# Reading the surface of a MoaD/ThiS family protein, one substitution at a time

A tyrosine, with its broad aromatic ring, sits in a short helical stretch of the target, a MoaD/ThiS family protein from unclassified Euryarchaeota. Around it, strands and loops complete the site explored here with a 67-residue minibinder. All structures and binding effects below come from computation, and none has been checked by experiment.

Target sequence: MLQADGSRDVQETRGMGDASGGSIEVYVPYPLRGLTNGIGTVEIRAADLGQAIAELNRRFPGLAYRILDDQGRLRRFVNAFVNDEPVSHLSPNDVPLRTGDVVTILPSVAGG

Starting binder: MLTEEKLKEVMEEFGFDPYIVHIIFKQFREKGKSLRDAVNYVIEMVSEAPDEEKAEKAAKKLEELLQ

Folding the sequences together gives this model.
């Protein structure tokens, strides 16, 4: 019997295109916790920040609208961090994530 | 009265996660903003928490730190 572990193959492992992603945590700021029923940290599997926000929105509808504009970029009044490093200047899809990463979403100082 | 340690104590007293104080202060410092500005930001965030009674009590206590 061939080992069908399927971890092979070009279709599932592609550096930047790795869709399987890692298991990460997303910290949801207090103003958004009405959409999560008060949950402050959500575990998500995602390969990048854009996927993390999409998965967060799938579980708690409405969160992506609060975090992203219609082009998939972080809204001006939203800051994002990966392990305390700011990533708000990057497109979410250009921010890779790995197992154990912590994403923190906070309202921007300028936005209120 | 207005210290980072005191702010964290108030956050914990009302069941809020004091970790956000660290991130907020770091960001405000990088932008050249004052500690008072950071505390006002925390007050606004706490005031919008879903548990309205908890939020009101915490915000009122935090505002006293600014007096």
């Amino acid at each position: 019997m061939l080992q069908a572990d399927g971890s092979r193959d070009v279709q599932e492992t592609r550096g930047m295109g790795d869709a399987s992603g890692g298991s990460i945590e997303v910290y949801v700021p207090y103003p958004l916790r009405g959409l999560t029923n008060g949950i402050g940290t959500v575990e998500i599997r995602a390969a990048d920040l854009g996927q993390a926000i999409a998965e967060l929105n799938r579980r708690f509808p409405g969160l992506a609208y609060r975090i992203l504009d219609d082009q998939g970029r972080l809204r001006r009044f939203v800051n994002a961090f990966v392990n305390d490093e700011p990533v708000s200047h990057l497109s979410p899809n250009d921010v890779p994530l790995r197992t154990g990463d912590v994403v923190t979403i906070l309202p921007s100082v300028a936005g209120g | 009265m207005l210290t980072e340690e005191k702010l964290k104590e108030v956050m914990e007293e009302f069941g809020f996660d004091p970790y956000i104080v660290h991130i907020i202060f770091k960001q405000f410092r990088e932008k050249g903003k004052s500690l008072r500005d950071a505390v006002n930001y925390v007050i606004e965030m706490v005031s919008e928490a879903p548990d309205e009674e908890k939020a009101e009590k915490a915000a009122k206590k935090l505002e006293e730190l600014l007096q």

Each design adds substitutions to the incumbent, the best binder so far, and is compared with it. Residues belong to the binder unless labelled as the target's.

## Design 1: Y41H

Q: The starting binder has no reliable pose, so Y41, in helix 3, has no known partners. What does a smaller, more polar histidine do here?

A: The design ranks lower. It too lacks a dependable pose, leaving no contacts to explain the result.

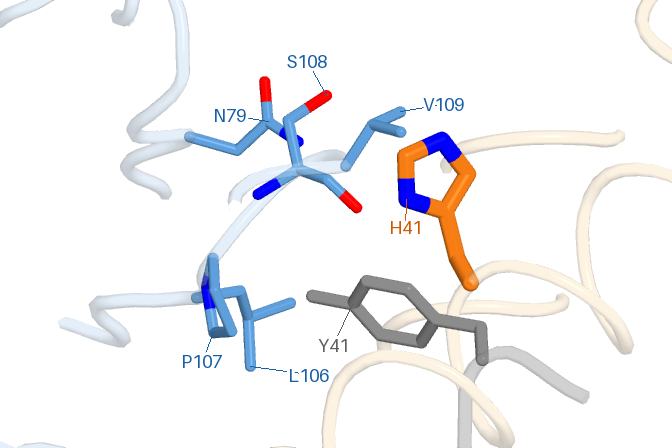
Y41H near target N79 and L106 through V109, with the old side chain gray, the new one orange and target residues blue. The close-ups each come from a single predicted structure, whose polar contacts are dashed; only those that persist from model to model count as bonds in the text.

## Design 2: F16L and Y19R

Q: Neither F16, in a loop, nor Y19, in helix 2, has established contacts. What happens when these aromatics become leucine and arginine?

A: The pair brings a predicted gain and becomes the incumbent. A defined pose emerges, with L16 against target Y30 and R19 forming a salt bridge to target E25. Charge pairing may help orient the binder, but this comparison cannot separate the two substitutions.

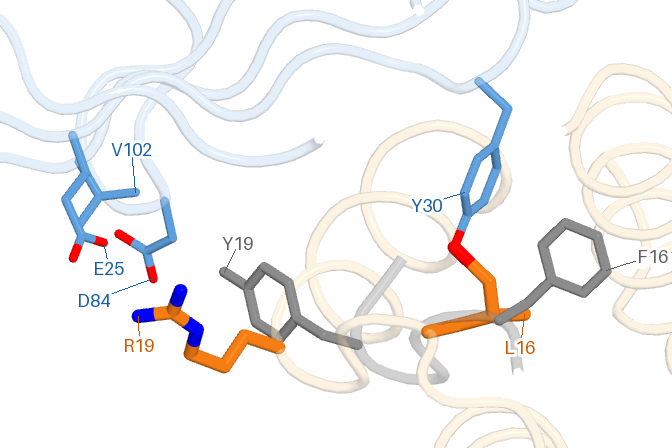
F16L and Y19R with target E25, Y30, D84 and V102.

## Design 3: I23V and Y41M

Q: I23, in helix 2, rests on target F81, D84 and T104. Y41 lies against target P107 and hydrogen-bonds to its backbone. How do valine and methionine compare?

A: This design is predicted to bind far worse, and its pose becomes uncertain. Valine shortens the reach of position 23, while methionine lacks tyrosine's ring and hydroxyl. Either or both could be responsible.

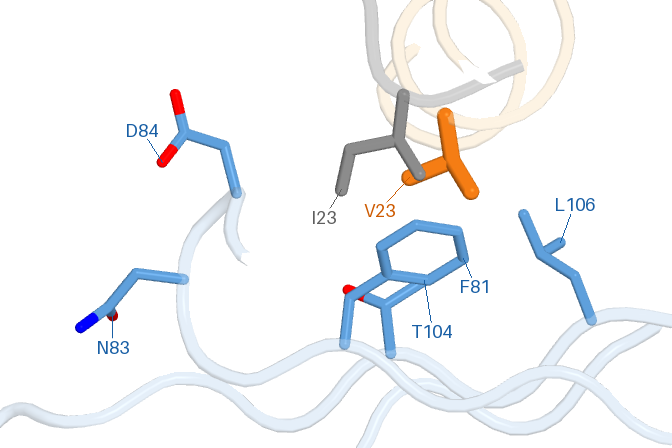
I23V, overlaid on the earlier design's pose, with target F81, N83, D84, T104 and L106.

## Design 4: M45Q

Q: M45, in helix 3, leans on target Y30. What follows from glutamine, similar in length but polar at the tip?

A: A predicted loss. Q45 lies against target P107 instead, while K31 loses its packing on target V109 and Y41 its packing on target P107. An amide may suit this largely nonpolar patch less well.

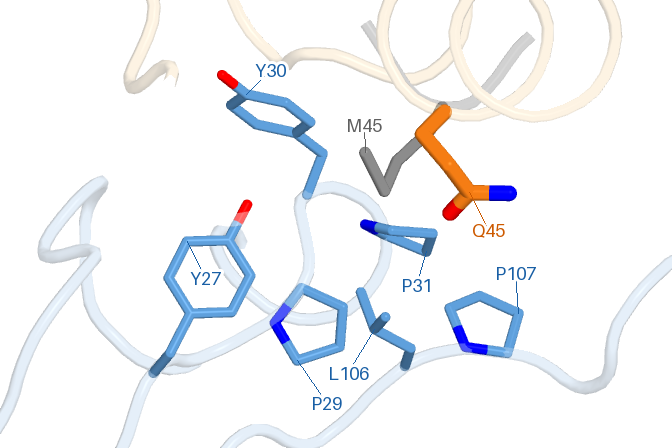
M45Q with target Y27, P29, Y30, P31, L106 and P107.

## Design 5: I24S

Q: I24, in helix 2, only grazes target L106. How does a small, polar serine fare there?

A: It is predicted to diminish binding, and the binder no longer settles into a clear pose. So light a contact hardly explains this; isoleucine may also support the binder's own fold.

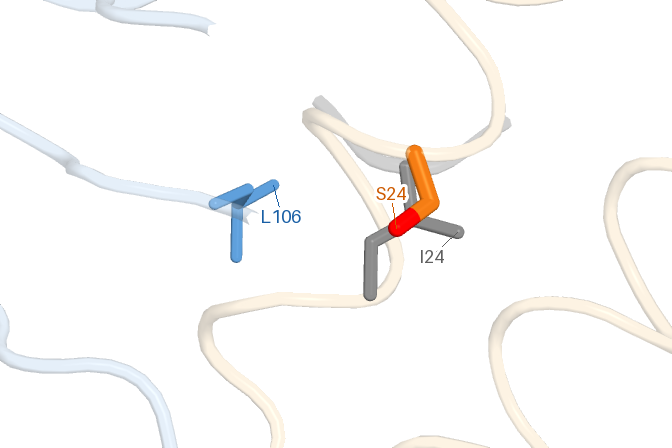
I24S beside target L106.

## Design 6: Y41I

Q: Y41 both packs against target P107 and hydrogen-bonds to its backbone. What is the effect of a branched, nonpolar isoleucine?

A: The design ranks lower, with no trustworthy pose. Histidine, methionine and isoleucine have all appeared here in lower-ranked designs, suggesting that tyrosine's particular combination of ring and far-reaching hydroxyl matters.

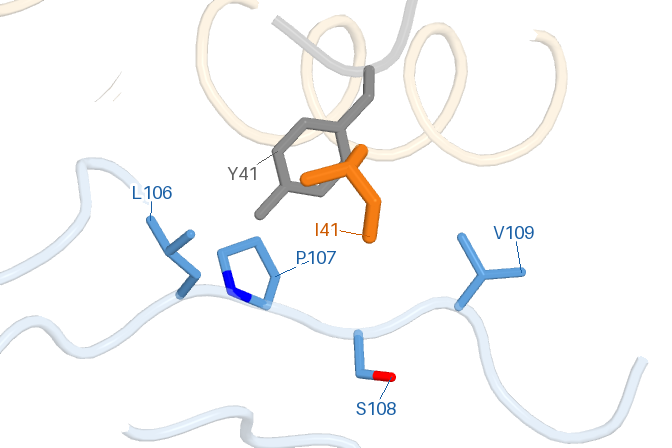
Y41I with target L106, P107, S108 and V109.

## Design 7: I23F

Q: I23 fits against target F81, D84 and T104. What does the larger ring of phenylalanine do in this space?

A: It is predicted to destabilize the complex, and the pose becomes unreliable. The spot may be selective for shape, favoring isoleucine's size, although the smaller valine was tried only alongside another substitution.

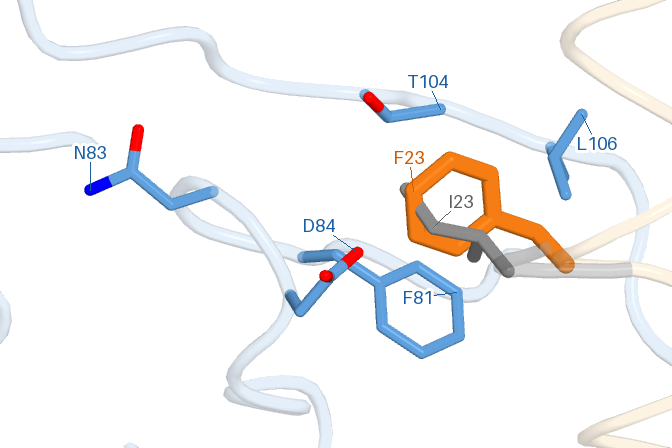
I23F with target F81, N83, D84, T104 and L106.

## Design 8: D17P

Q: D17, in the loop before helix 2, just brushes target Y27 and Y30. What comes of exchanging its charge for proline's rigid ring?

A: A large predicted gain, making this the incumbent. P17 packs against target Y27, and new contacts join F14 to target Y30, R19 to target V102 and I20 to target T104. Proline probably offers the aromatic ring a better partner while stiffening the loop and positioning its neighbors.

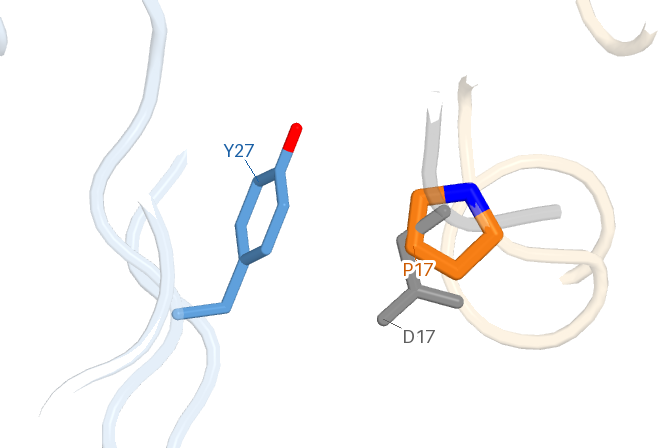
D17P beside target Y27.

## Design 9: K33E and E48R

Q: Loop residue K33 rests on target V109 and hydrogen-bonds to the backbone of target A110. E48, in helix 3, contacts target Y30 and P31. What if both charges are reversed?

A: The design is predicted to bind worse. E33 loses the hydrogen bond and scarcely reaches target V109, and R48 keeps only target P31, although Y41 gains target V109. Glutamate cannot donate a hydrogen bond as lysine does, but either reversal may contribute.

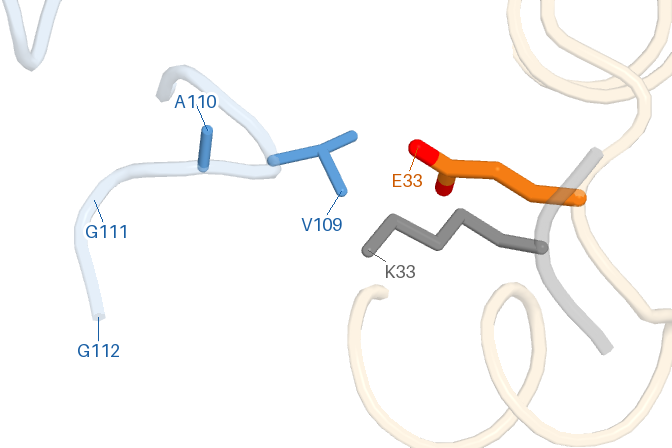
K33E with target V109, A110, G111 and G112.

## Design 10: M45Q

Q: With P17 now present, M45 still lies against target Y30. How does glutamine do in this setting?

A: It ranks lower. Q45 touches target Y30, P31 and P107, V46 gains target Y30, and L16 shifts from target Y30 to Y27. However, F14 loses target Y30 and P17 loses target Y27. Disturbed packing around the loop may outweigh the new contacts.

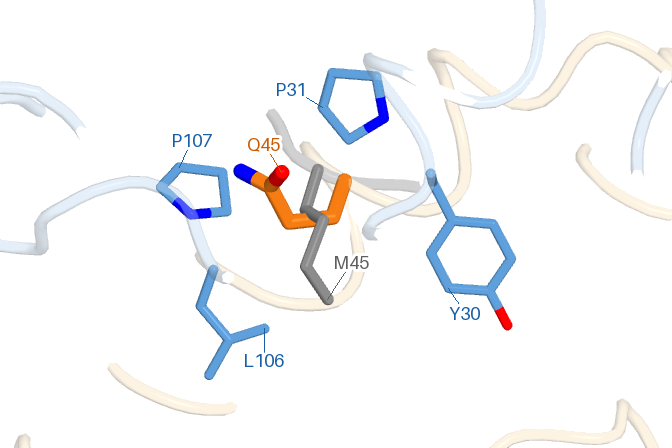
M45Q with target Y30, P31, L106 and P107.

## Design 11: F28Y

Q: F28, in helix 2, sits against target V109. What does adding a hydroxyl to its ring change?

A: The substitution is predicted to diminish binding. Y28 keeps the contact and Y41 also reaches target V109, so the contacts do not explain the loss. The hydroxyl may be awkward to accommodate in nonpolar surroundings.

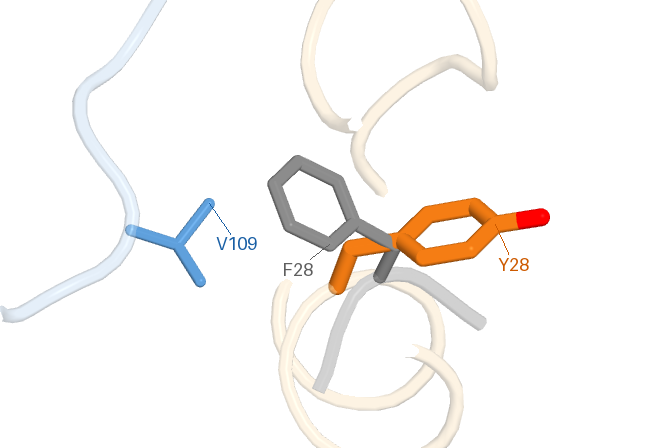
F28Y beside target V109.

## Design 12: G15K and K26V

Q: Loop residue G15 has no lasting target contact, while K26, in helix 2, hydrogen-bonds to the backbone of target D84. What do lysine and valine bring to these positions?

A: A large predicted loss, with no clear pose. Valine's side chain cannot hydrogen-bond and suits helices less well, while the loop may need glycine's backbone freedom. Their separate effects are unknown.

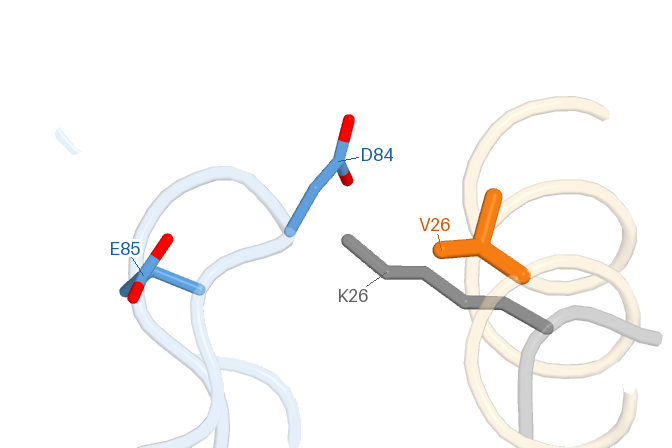
K26V with target D84 and E85.

## Design 13: L16F and K33G

Q: L16 packs against target Y30, and K33 engages target V109 and A110. What results from restoring phenylalanine at 16 while removing the side chain at 33?

A: Predicted binding is about unchanged, and the incumbent stays. F16 keeps target Y30, while G33 makes no steady contact. F14 trades packing on target Y30 for a backbone hydrogen bond, and target L106 gains I24 and M45 but loses I23. Both substitutions could be neutral, or they could cancel.

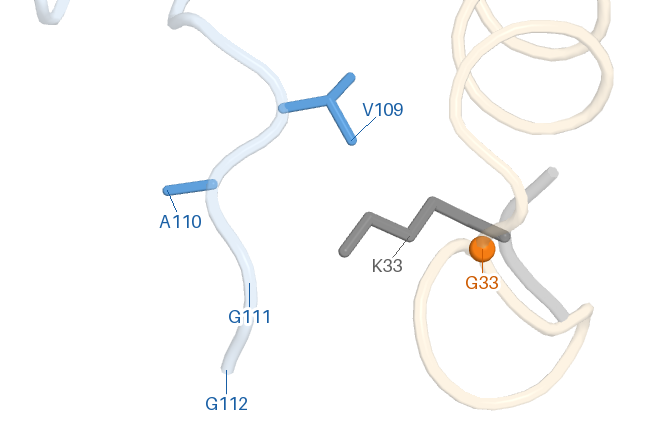
K33G with target V109, A110, G111 and G112.

## Design 14: L16F

Q: L16 lies against target Y30. What does phenylalanine do here with K33 left in place?

A: It is predicted to boost binding, and this design becomes the incumbent. F16 meets target Y30, plausibly through favorable aromatic packing. F14 again switches to the backbone hydrogen bond and I23 loses target L106, while Y41 gains target V109 and M45 gains target P31.

By inference, K33G offset this benefit in design 13, and Y19R probably drove the gain in design 2.

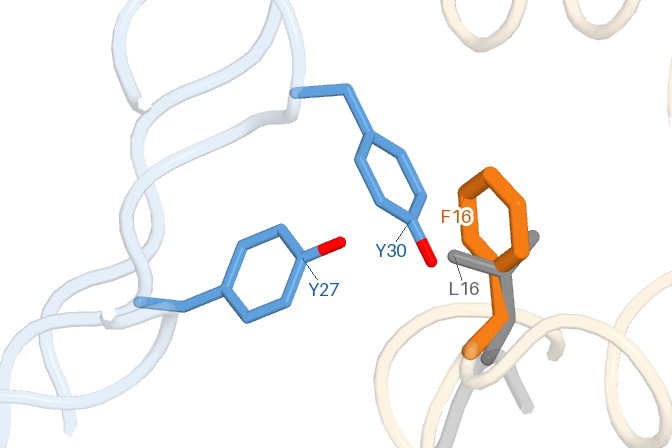
L16F with target Y27 and Y30.

## Design 15: A49F

Q: A49, in the loop after helix 3, sets its methyl group against target Y30. How does phenylalanine compare?

A: The design ranks far lower. F49 still touches target Y30, but V46 loses that contact, M45 loses target P31 and P50 loses target G34. The bulky ring probably pushes this part of the binder away.

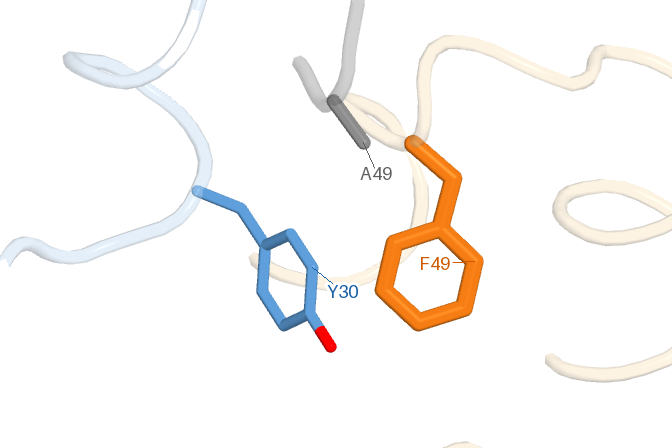
A49F beside target Y30.

## Design 16: M45Q

Q: M45 now spans target Y30, P31, L106 and P107. What does glutamine do on this incumbent?

A: It ranks about level and is not carried forward. Q45 retains only target P31 and P107. The contacts do not explain why it is tolerated here after the earlier predicted losses; its cost seems to depend on the surrounding residues.

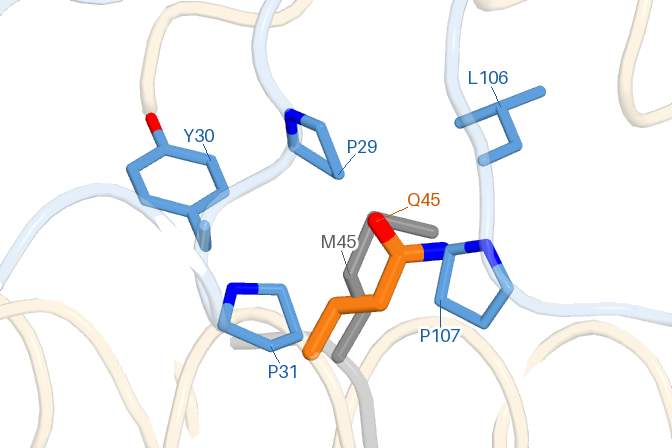
M45Q with target P29, Y30, P31, L106 and P107.

## Design 17: A49P

Q: A49 nestles against target Y30. What happens with proline, which is compact but constrains the backbone?

A: It is predicted to destabilize the complex greatly. P49 has no stable target contact, F14 and F16 lose target Y30, and P17 loses target Y27, though E48 gains a salt bridge to target R33. Together with A49F, this suggests that position 49 needs both a small side chain and a backbone shape that alanine allows.

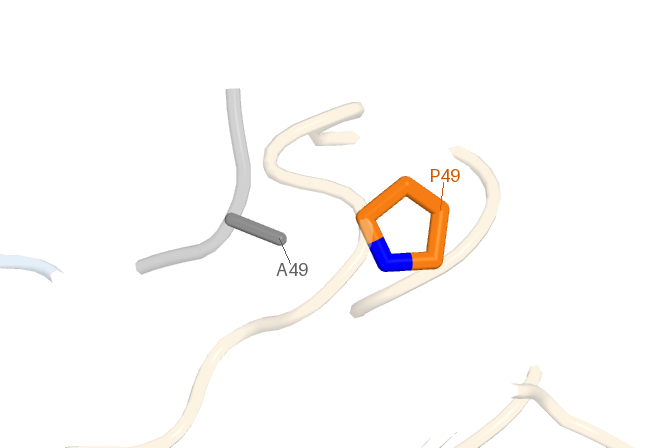
A49P, with the old binder overlaid on the new pose and no target residue near enough to draw.

## Design 18: I20V

Q: I20, in helix 2, contacts target Y27 and T104. What is the effect of trimming one carbon to give valine?

A: The design is predicted to bind better and becomes the incumbent. V20 keeps target Y27 and gives up target T104. The contacts offer no direct explanation, though a smaller side chain may let the helix sit more comfortably.

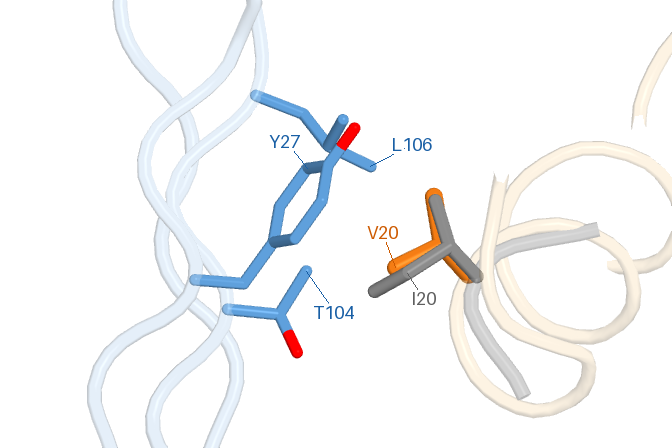
I20V with target Y27, T104 and L106.

## Design 19: F14Y

Q: F14, in helix 1, hydrogen-bonds through its backbone to target Y30. What does tyrosine change?

A: Predicted binding stays much the same, so F14 remains. Y14 makes the same hydrogen bond, as expected for an interaction that does not use the side chain.

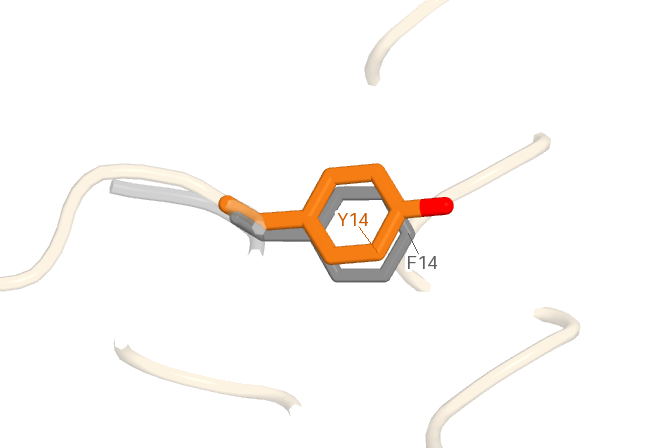
F14Y, with no target residue near enough to draw.

## The resulting binder

Design 18 is the best overall. It carries D17P, Y19R and I20V, with position 16 back to its original phenylalanine. It ranks far higher than the start and has a confidently modelled interface.

Final binder: MLTEEKLKEVMEEFGFPPRVVHIIFKQFREKGKSLRDAVNYVIEMVSEAPDEEKAEKAAKKLEELLQ

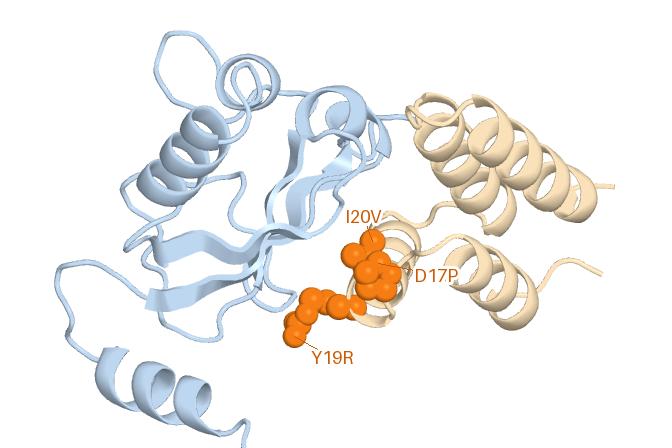
The final complex, with the target pale blue, the binder pale orange and side chains that differ from the start as orange spheres.

## What this target wants

The predictions favor close, mostly nonpolar packing around the target's two tyrosines. Target Y30 takes an aromatic F16, V46 and a small A49, plus a backbone hydrogen bond from position 14, where phenylalanine and tyrosine serve about equally. Target Y27 favors a rigid P17 and a compact V20.

Along the target's strands, the models favor a medium-sized, branched I23 against target F81, D84 and T104, and a hydrophobic I24 against target L106. Polar contacts complement them: R19 now pairs with target D84 and packs on target V102, while Q27, never varied, hydrogen-bonds to target N79.

Target P107 favors tyrosine at 41 for both packing and a backbone hydrogen bond. Methionine at 45, bridging target P31, L106 and P107, is a safer choice than glutamine. Target V109 is covered by Q27, F28, K31, K33 and Y41, with phenylalanine preferred at 28 and lysine apparently useful at 33.

The predictions argue against phenylalanine or proline at 49, phenylalanine at 23, serine at 24, tyrosine at 28 and the replacements tried for Y41. They also disfavor the pairs G15K with K26V and K33E with E48R. At this site, side chains that fit and preserve their neighbors' contacts are expected to do better than those that merely add bulk.